The starting design is a 79-residue helical minibinder that lays its third helix across a helical face of RidA, an enamine deaminase from an unclassified Polaromonas.

Target sequence: MQDLRWPSAAGGRSRVVARDAQVFAVANASDAGLDFAGQLAQTLAMLDAHLAHVGASRASLLSVQIFLTDFQHKPVLDAAWREWIGDDSATWPQRAVIGAQLDGGLLVEMVVTAFR

Starting binder: SPEDYRDPFEDPEMAKKFPKPELKGYRDGLKMVIRGLKRLLKKAEEKGDEESKKVAEILRKEIEEAEGNLKKVEEKMKE

Folding the sequences together gives this model.
Amino acid sequence: MQDLRWPSAAGGRSRVVARDAQVFAVANASDAGLDFAGQLAQTLAMLDAHLAHVGASRASLLSVQIFLTDFQHKPVLDAAWREWIGDDSATWPQRAVIGAQLDGGLLVEMVVTAFR
Amino acid sequence: SPEDYRDPFEDPEMAKKFPKPELKGYRDGLKMVIRGLKRLLKKAEEKGDEESKKVAEILRKEIEEAEGNLKKVEEKMKE
């Protein structure tokens, strides 16, 4: 099966890649000037779009690493995540939240794997 | 074929081609965040101790700001 990709316009990397059943994706805000809730909203929307592009969904997620610049944002992250991922615990991915410096004013970034 | 596949946020020419998809995604994401914040606020209000009252006040401000941004996005989508 040929790989599906969403190449980055910057070159040298892809925002989502699928090979056979395996999916790898990254998501972040497109507007780093937004407050945390806004950046998180864009990040989740981008993740949905990347997963859908390769025929996957939130239910396909296996592993999620969330990079966060300030842990004071974690309660907002957790509340939105719980709403976004939904109530079906059989589909909940592994998840870790990791403190990190992010590029260019980004407050949150997500790196995920899925199995479609 | 994936050759038409582009991230509108990373390609200015694609952004011109698809002006509404960014706003719709942001709008839907804001709705999800607001719903989550409201659930967290309800829990803080039910707990009611001094720490939870401080958290609730912060959440009310964040919800108000996010709802304001949602209204702006929805107005922009009418244009």
């Amino acid at each position: 099966m040929q790989d599906l990709r969403w190449p980055s316009a910057a070159g040298g990397r892809s925002r989502v890649v699928a090979r056979d059943a395996q999916v790898f994706a990254v998501a972040n805000a497109s507007d780093a000037g937004l407050d945390f809730a806004g950046q998180l909203a864009q990040t989740l929307a981008m993740l949905d779009a990347h997963l859908a592009h390769v025929g996957a969904s939130r239910a396909s997620l296996l592993s999620v690493q969330i990079f966060l610049t300030d842990f004071q944002h974690k309660p907002v992250l957790d509340a939105a995540w719980r709403e976004w991922i939904g109530d079906d615990s059989a589909t909940w991915p592994q998840r870790a939240v990791i403190g990190a410096q992010l590029d260019g004013g980004l407050l949150v970034e997500m790196v995920v794997t899925a199995f479609r | 074929s994936p050759e038409d596949y582009r991230d509108p946020f990373e390609d200015p020419e694609m952004a011109k081609k698809f002006p509404k998809p960014e706003l719709k995604g942001y709008r839907d994401g804001l709705k999800m965040v607001i719903r989550g914040l409201k659930r967290l606020l309800k829990k803080a209000e039910e707990k009611g101790d001094e720490e939870s009252k401080k958290v609730a006040e912060i959440l009310r401000k964040e919800i108000e700001e996010a709802e304001g941004n949602l209204k702006k996005v929805e107005e922009k989508m009418k244009e």

Along that helix, binder Y26, L30, V33, L37 and L40 meet a largely nonpolar surface that includes target A41, V76, A79 and A80, while binder R35 and R39 form salt bridges with target E83. Helix 1 reaches target W6, and helix 4 passes target D35. All structures and effects on binding here come from computer prediction, with nothing measured. Substitutions always refer to the binder, and each design is compared with the working design, the best so far.

What do R6W, G25W and G36E do together? R6 in helix 1 grazes target W6, and the two helix 3 glycines lie lightly against target A45 (G25) and target A79 and E83 (G36).

Prediction: A large loss, with no reliable placement of the binder. The glycine sites may be short of room, and E36 would bring negative charge near target E83, but the effects can't be separated.

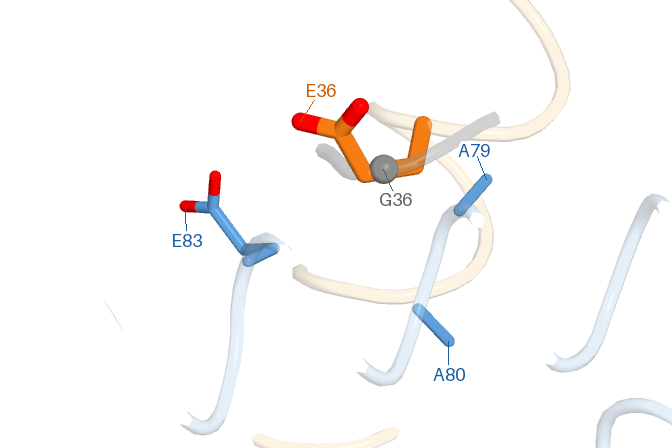
G36E beside target A79, A80 and E83, with the old side chain gray, the new one orange and target residues blue. These views use one predicted model apiece and draw its polar contacts as dashes; the discussion ignores those that don't recur across predictions.

How about F9N, Y26N and R35V? F9 has no consistent partner, Y26 rests on target L34, G38, A41 and Q42, and R35 pairs with target E83.

Prediction: The set is expected to hurt, and the pose becomes uncertain. Giving up both a broad aromatic contact and a salt bridge is a plausible cause.

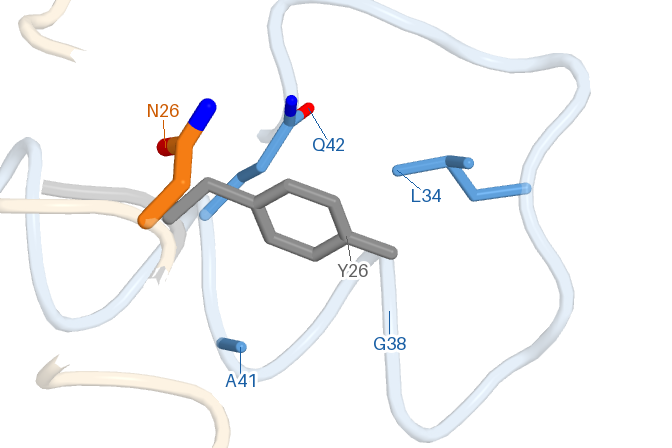
Y26N with target L34, G38, A41 and Q42.

What happens with P8K and R35Q? P8 leans on target W6, and R35 has its salt bridge to target E83.

Prediction: Binding is computed to improve, and this becomes the working design. Q35 hydrogen-bonds to target E83, so a neutral donor appears adequate there. K8 finds no lasting partner, but the binder shifts, bringing its R6 against target L106 and its F18 against target P7. Either substitution could be responsible.

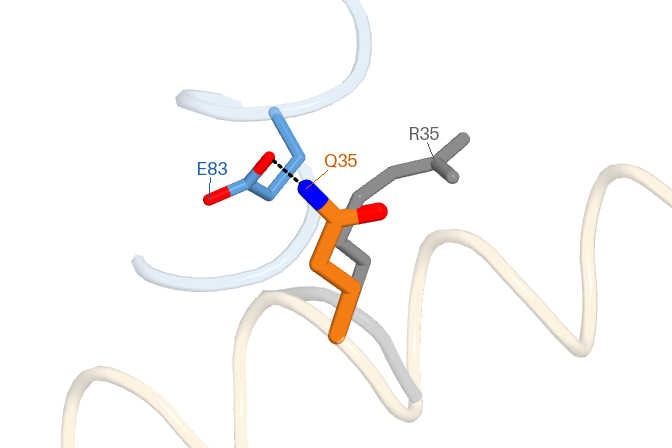
R35Q beside target E83.

Does E10D matter? It shortens a helix 1 side chain that touches target A9, keeping the charge.

Prediction: The modelled interface deteriorates. D10 loses the contact, and binder R6, M14 and F18 lose theirs as the pose moves. Aspartate's shorter reach or weaker helix preference may unsettle this region.

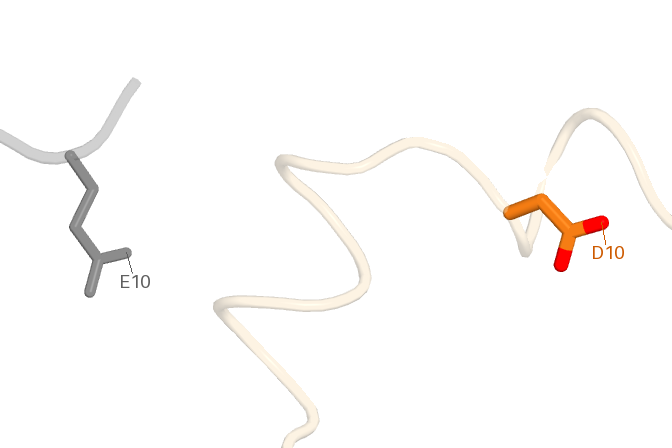
The E10D substitution in the binder.

What about E10G, G25A and L30M? E10 touches target A9, G25 skims target A45, and L30 sits against target A41.

Prediction: Strongly unfavorable in the model, with no dependable pose. Glycine could loosen helix 1, or the other changes could disturb the fit of helix 3.

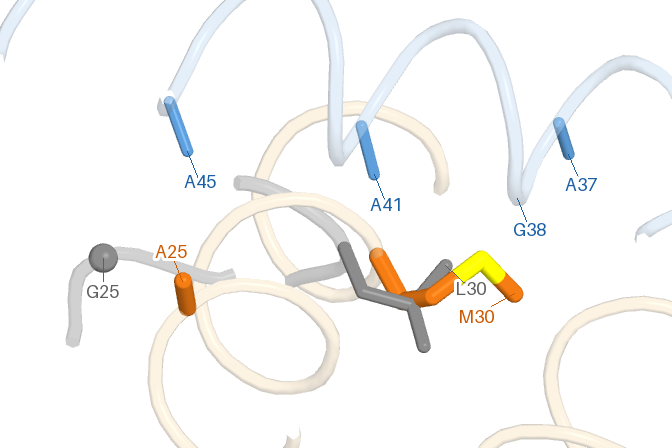
L30M and G25A near target A37, G38, A41 and A45.

How do Y26R, M32I and L40E fare? All lie in helix 3, where Y26 covers the patch around target G38, M32 meets target E83 and W84, and L40 meets target A79.

Prediction: Predicted binding is sharply reduced, and the binder's position is unresolved. Putting charges in place of two largely nonpolar side chains may be too much at once, though no single substitution can be blamed.

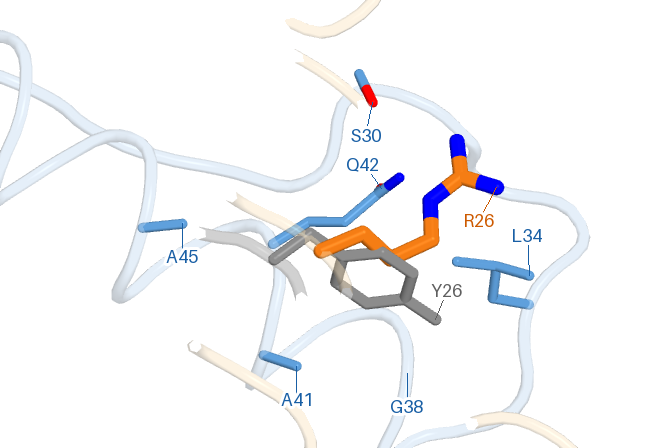
Y26R among target S30, L34, G38, A41, Q42 and A45.

What does V33A do alone? V33 nestles among target A37, L40, A41 and A80.

Prediction: It is expected to hurt badly, and no convincing complex forms. The target's alanines offer little bulk, so the binder probably has to fill this space itself.

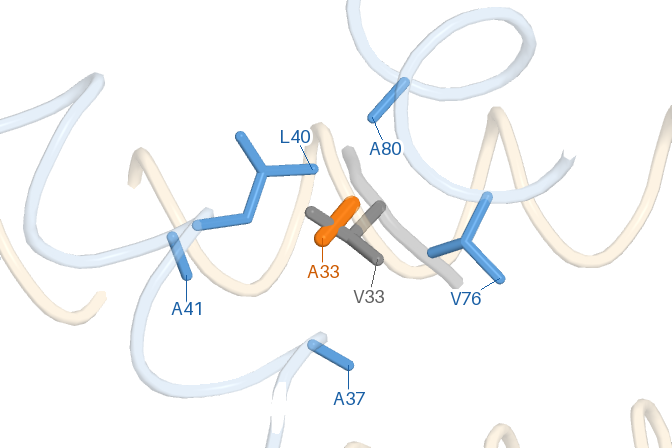
V33A with target A37, L40, A41, V76 and A80.

And R39H? R39 holds the remaining salt bridge to target E83.

Prediction: Predicted binding is essentially unchanged, so R39 stays. H39 hydrogen-bonds to target E83, suggesting that a polar partner is enough here too.

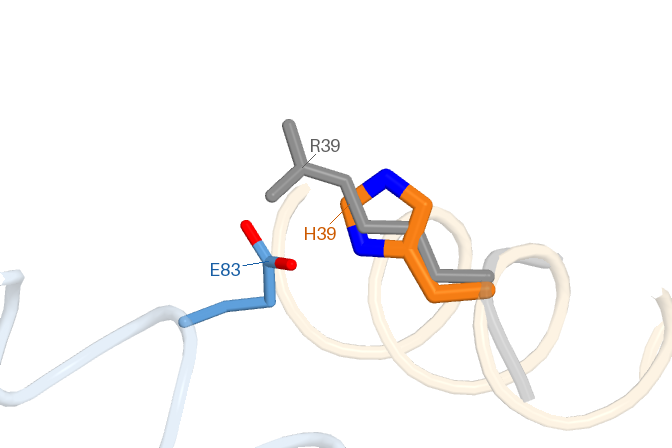
R39H beside target E83.

What follows from L23F? L23 is in helix 3 but makes no regular contact with the target.

Prediction: A predicted loss. F23 also stays clear of the target, yet the pose shifts and binder R6, E10 and M14 lose contacts. The effect may be indirect, through the binder's own packing.

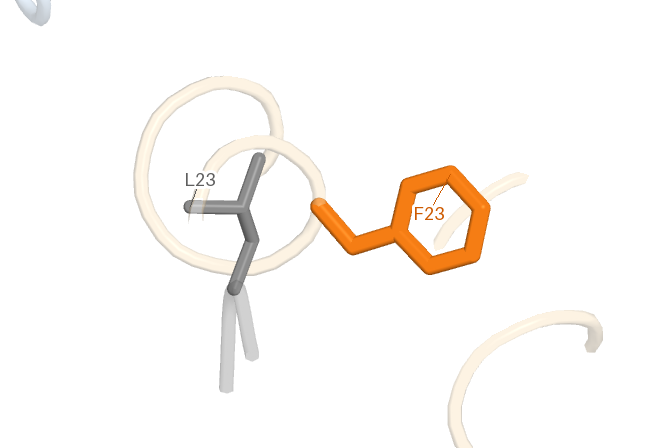
The L23F substitution in the binder.

What about G29V? G29, in helix 3, only brushes target A41.

Prediction: A large predicted gain, and V29 joins the working design. The valine fits against target A41, L44, A45 and W84, apparently filling a hydrophobic hollow that glycine leaves empty. That seems to outweigh contacts lost by binder R6, Y26 and V33.

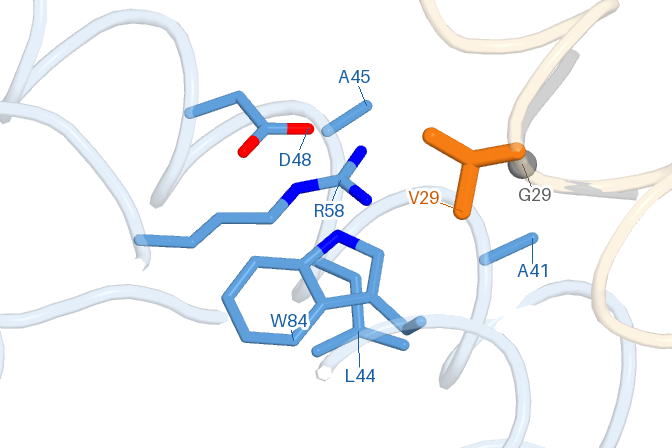
G29V among target A41, L44, A45, D48, R58 and W84.

How does N69D fare? N69, in helix 4, is at the fringe of target D35.

Prediction: The modelled interface deteriorates severely. D69 only grazes target L34 and G38, and binder E10 and M14 leave target A9 as the pose shifts. With binder E65 already near target D35, another acid may concentrate too much negative charge.

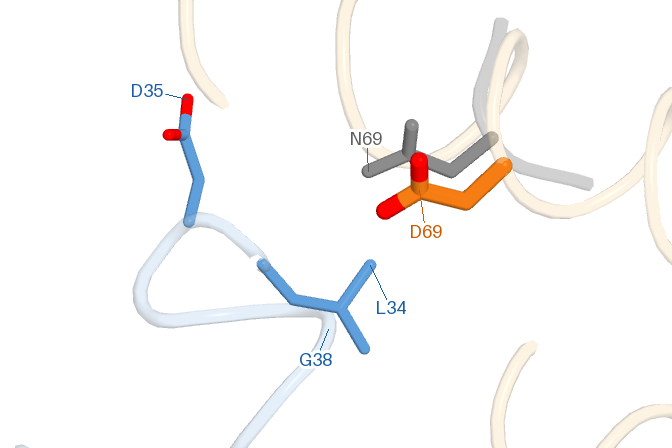
N69D near target L34, D35 and G38.

What does the charge reversal E62R do? E62, in helix 4, makes glancing contact with target V76.

Prediction: It is computed to be very unfavorable, leaving no trustworthy pose. The slight original contact doesn't explain a loss of this size.

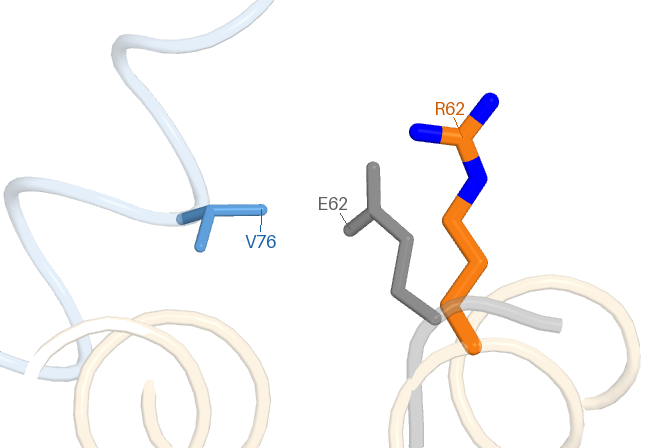
E62R beside target V76.

What comes of E10L with Q35E? E10 lies against target A9, and Q35 against target E83.

Prediction: Predicted binding falls steeply. The pose shifts, L10 has no stable partner, and E35 remains against target E83. Repulsion between those two acids is a likely contributor, although position 10 may share the blame.

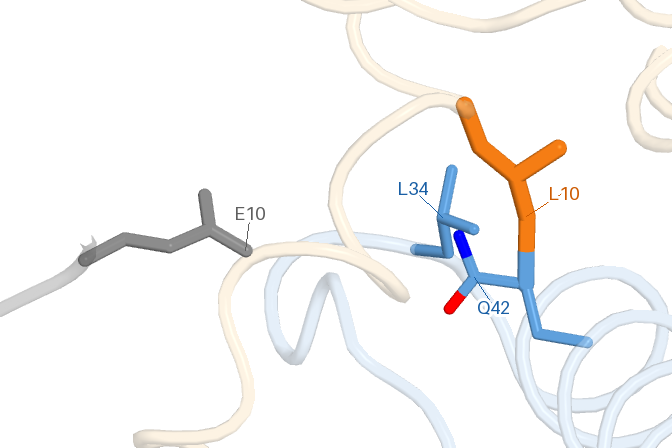
E10L with target L34 and Q42.

What if L40E, E65S and N69D are combined? L40 now touches target P75 and A79, E65 presses against the like-charged target D35, and N69 lies just beside that aspartate.

Prediction: The combination is expected to help, and all three enter the working design. S65 hydrogen-bonds to target D35, E40 keeps contact with target A79, and D69 stays peripheral. In the shifted pose, binder E62 hydrogen-bonds to the backbone of target A37, and binder D7 takes over from E10 at target A9. Since N69D alone is a predicted loss, context matters: removing the charge at 65 may be what makes an acid at 69 tolerable.

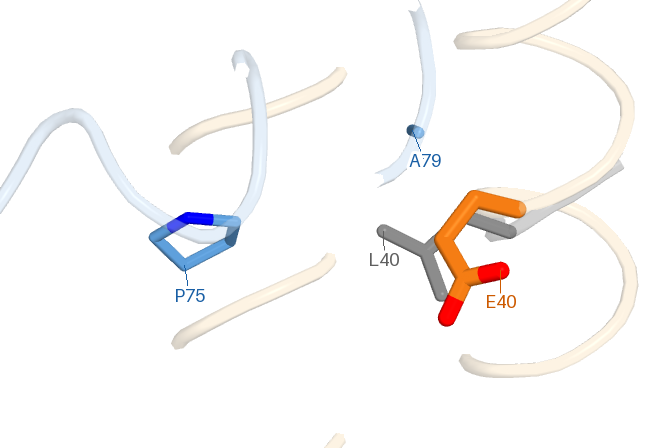
L40E near target P75 and A79.

How do D7Y, G36M and E62M compare? D7 hydrogen-bonds to target S8 and touches target A9. G36 skims target A79 and E83, and E62 lies along target F36, A37 and V76, with its bond to the backbone.

Prediction: A large predicted loss, in a different pose. M36 reaches target A79 and A80, and M62 keeps the same neighbors without the hydrogen bond, while Y7 loses its partners. Bulk at 36 may push the helix out of place, but that isn't isolated.

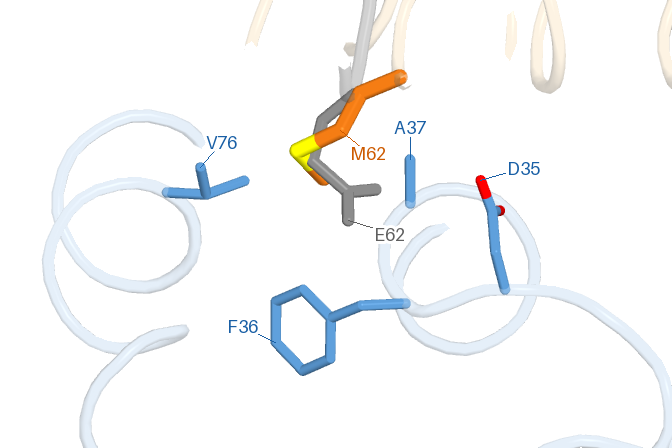
E62M with target D35, F36, A37 and V76.

What about P2F, E3A and E62G? P2 is in faint contact with target D103, E3 touches target A10 and forms a salt bridge with target R13, and E62 is bonded to target A37.

Prediction: About the same modelled binding, so the working design stands. F2 and A3 make no steady contacts, and G62 hardly reaches target A37. As the pose shifts, binder L37 gains target A79 and A80 and binder L59 gains target P75, which may compensate.

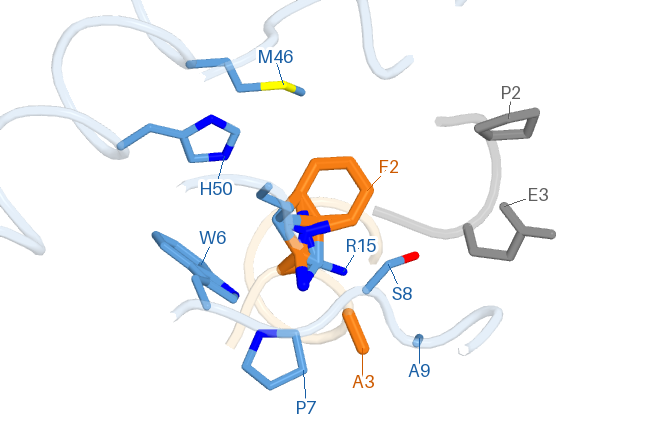
P2F and E3A with target W6, P7, S8, A9, R15, M46 and H50.

What do K8P, S65K and D69N do? K8 is loosely near target R15 and S30, S65 hydrogen-bonds to target D35, and D69 grazes target L34 and G38.

Prediction: The modelled interface is much poorer. N69 gains a hydrogen bond to target D35, but K65 forms no salt bridge with it, and P8 makes only faint contacts. Binder Q35 and E62 lose their hydrogen bonds, and binder D7 leaves target A9. Lysine may be too long for the site, or proline may alter helix 1.

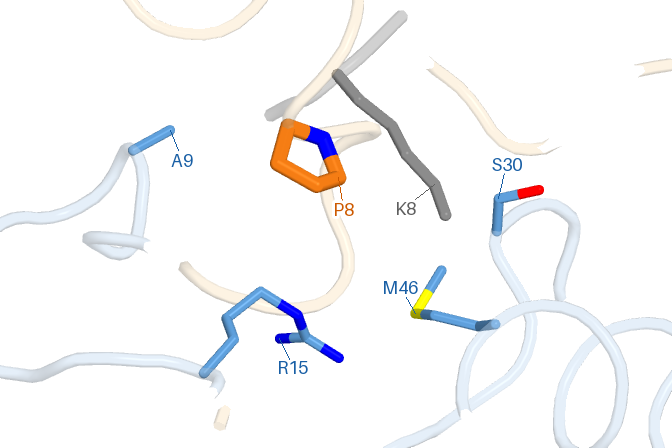
K8P near target A9, R15, S30 and M46.

The best design overall carries P8K, G29V, R35Q, L40E, E65S and N69D. Its predicted binding is far better than that of the start, and its interface is modelled with confidence.

Final binder: SPEDYRDKFEDPEMAKKFPKPELKGYRDVLKMVIQGLKRELKKAEEKGDEESKKVAEILRKEIESAEGDLKKVEEKMKE

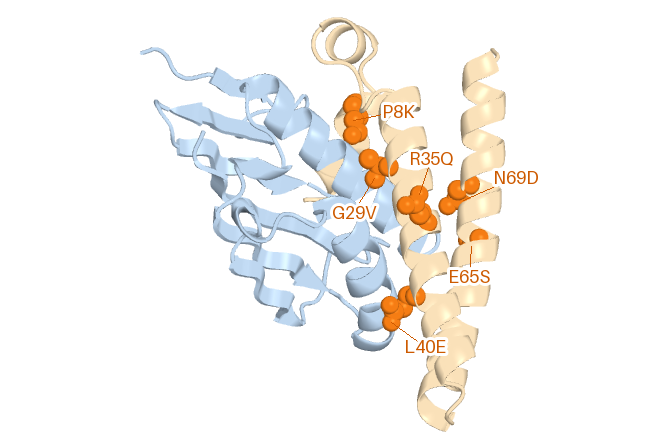
The final complex, with the target pale blue, the binder pale orange and the substituted side chains as orange spheres.

The predictions favor a binder that fills the alanine-rich face of RidA with compact hydrophobic side chains. The clearest evidence is for valine at binder 29, against target A41, L44 and A45, and at binder 33, against target A41 and A80. Binder Y26, L30, M32 and L37 surround this core, and binder 25 and 36 are safest left as glycine, though all these were either unchanged or changed only in combinations.

Around the core, the target's acids appear to suit hydrogen-bond donors: glutamine at binder 35 and arginine or histidine at 39 for target E83, and a small serine at binder 65 for target D35. Helix 1 adds contacts around target S8, A9 and R13. The predictions argue against shrinking binder V33, placing arginine at 62, aspartate at 10 or phenylalanine at 23, and probably against crowding acids around target D35 or E83.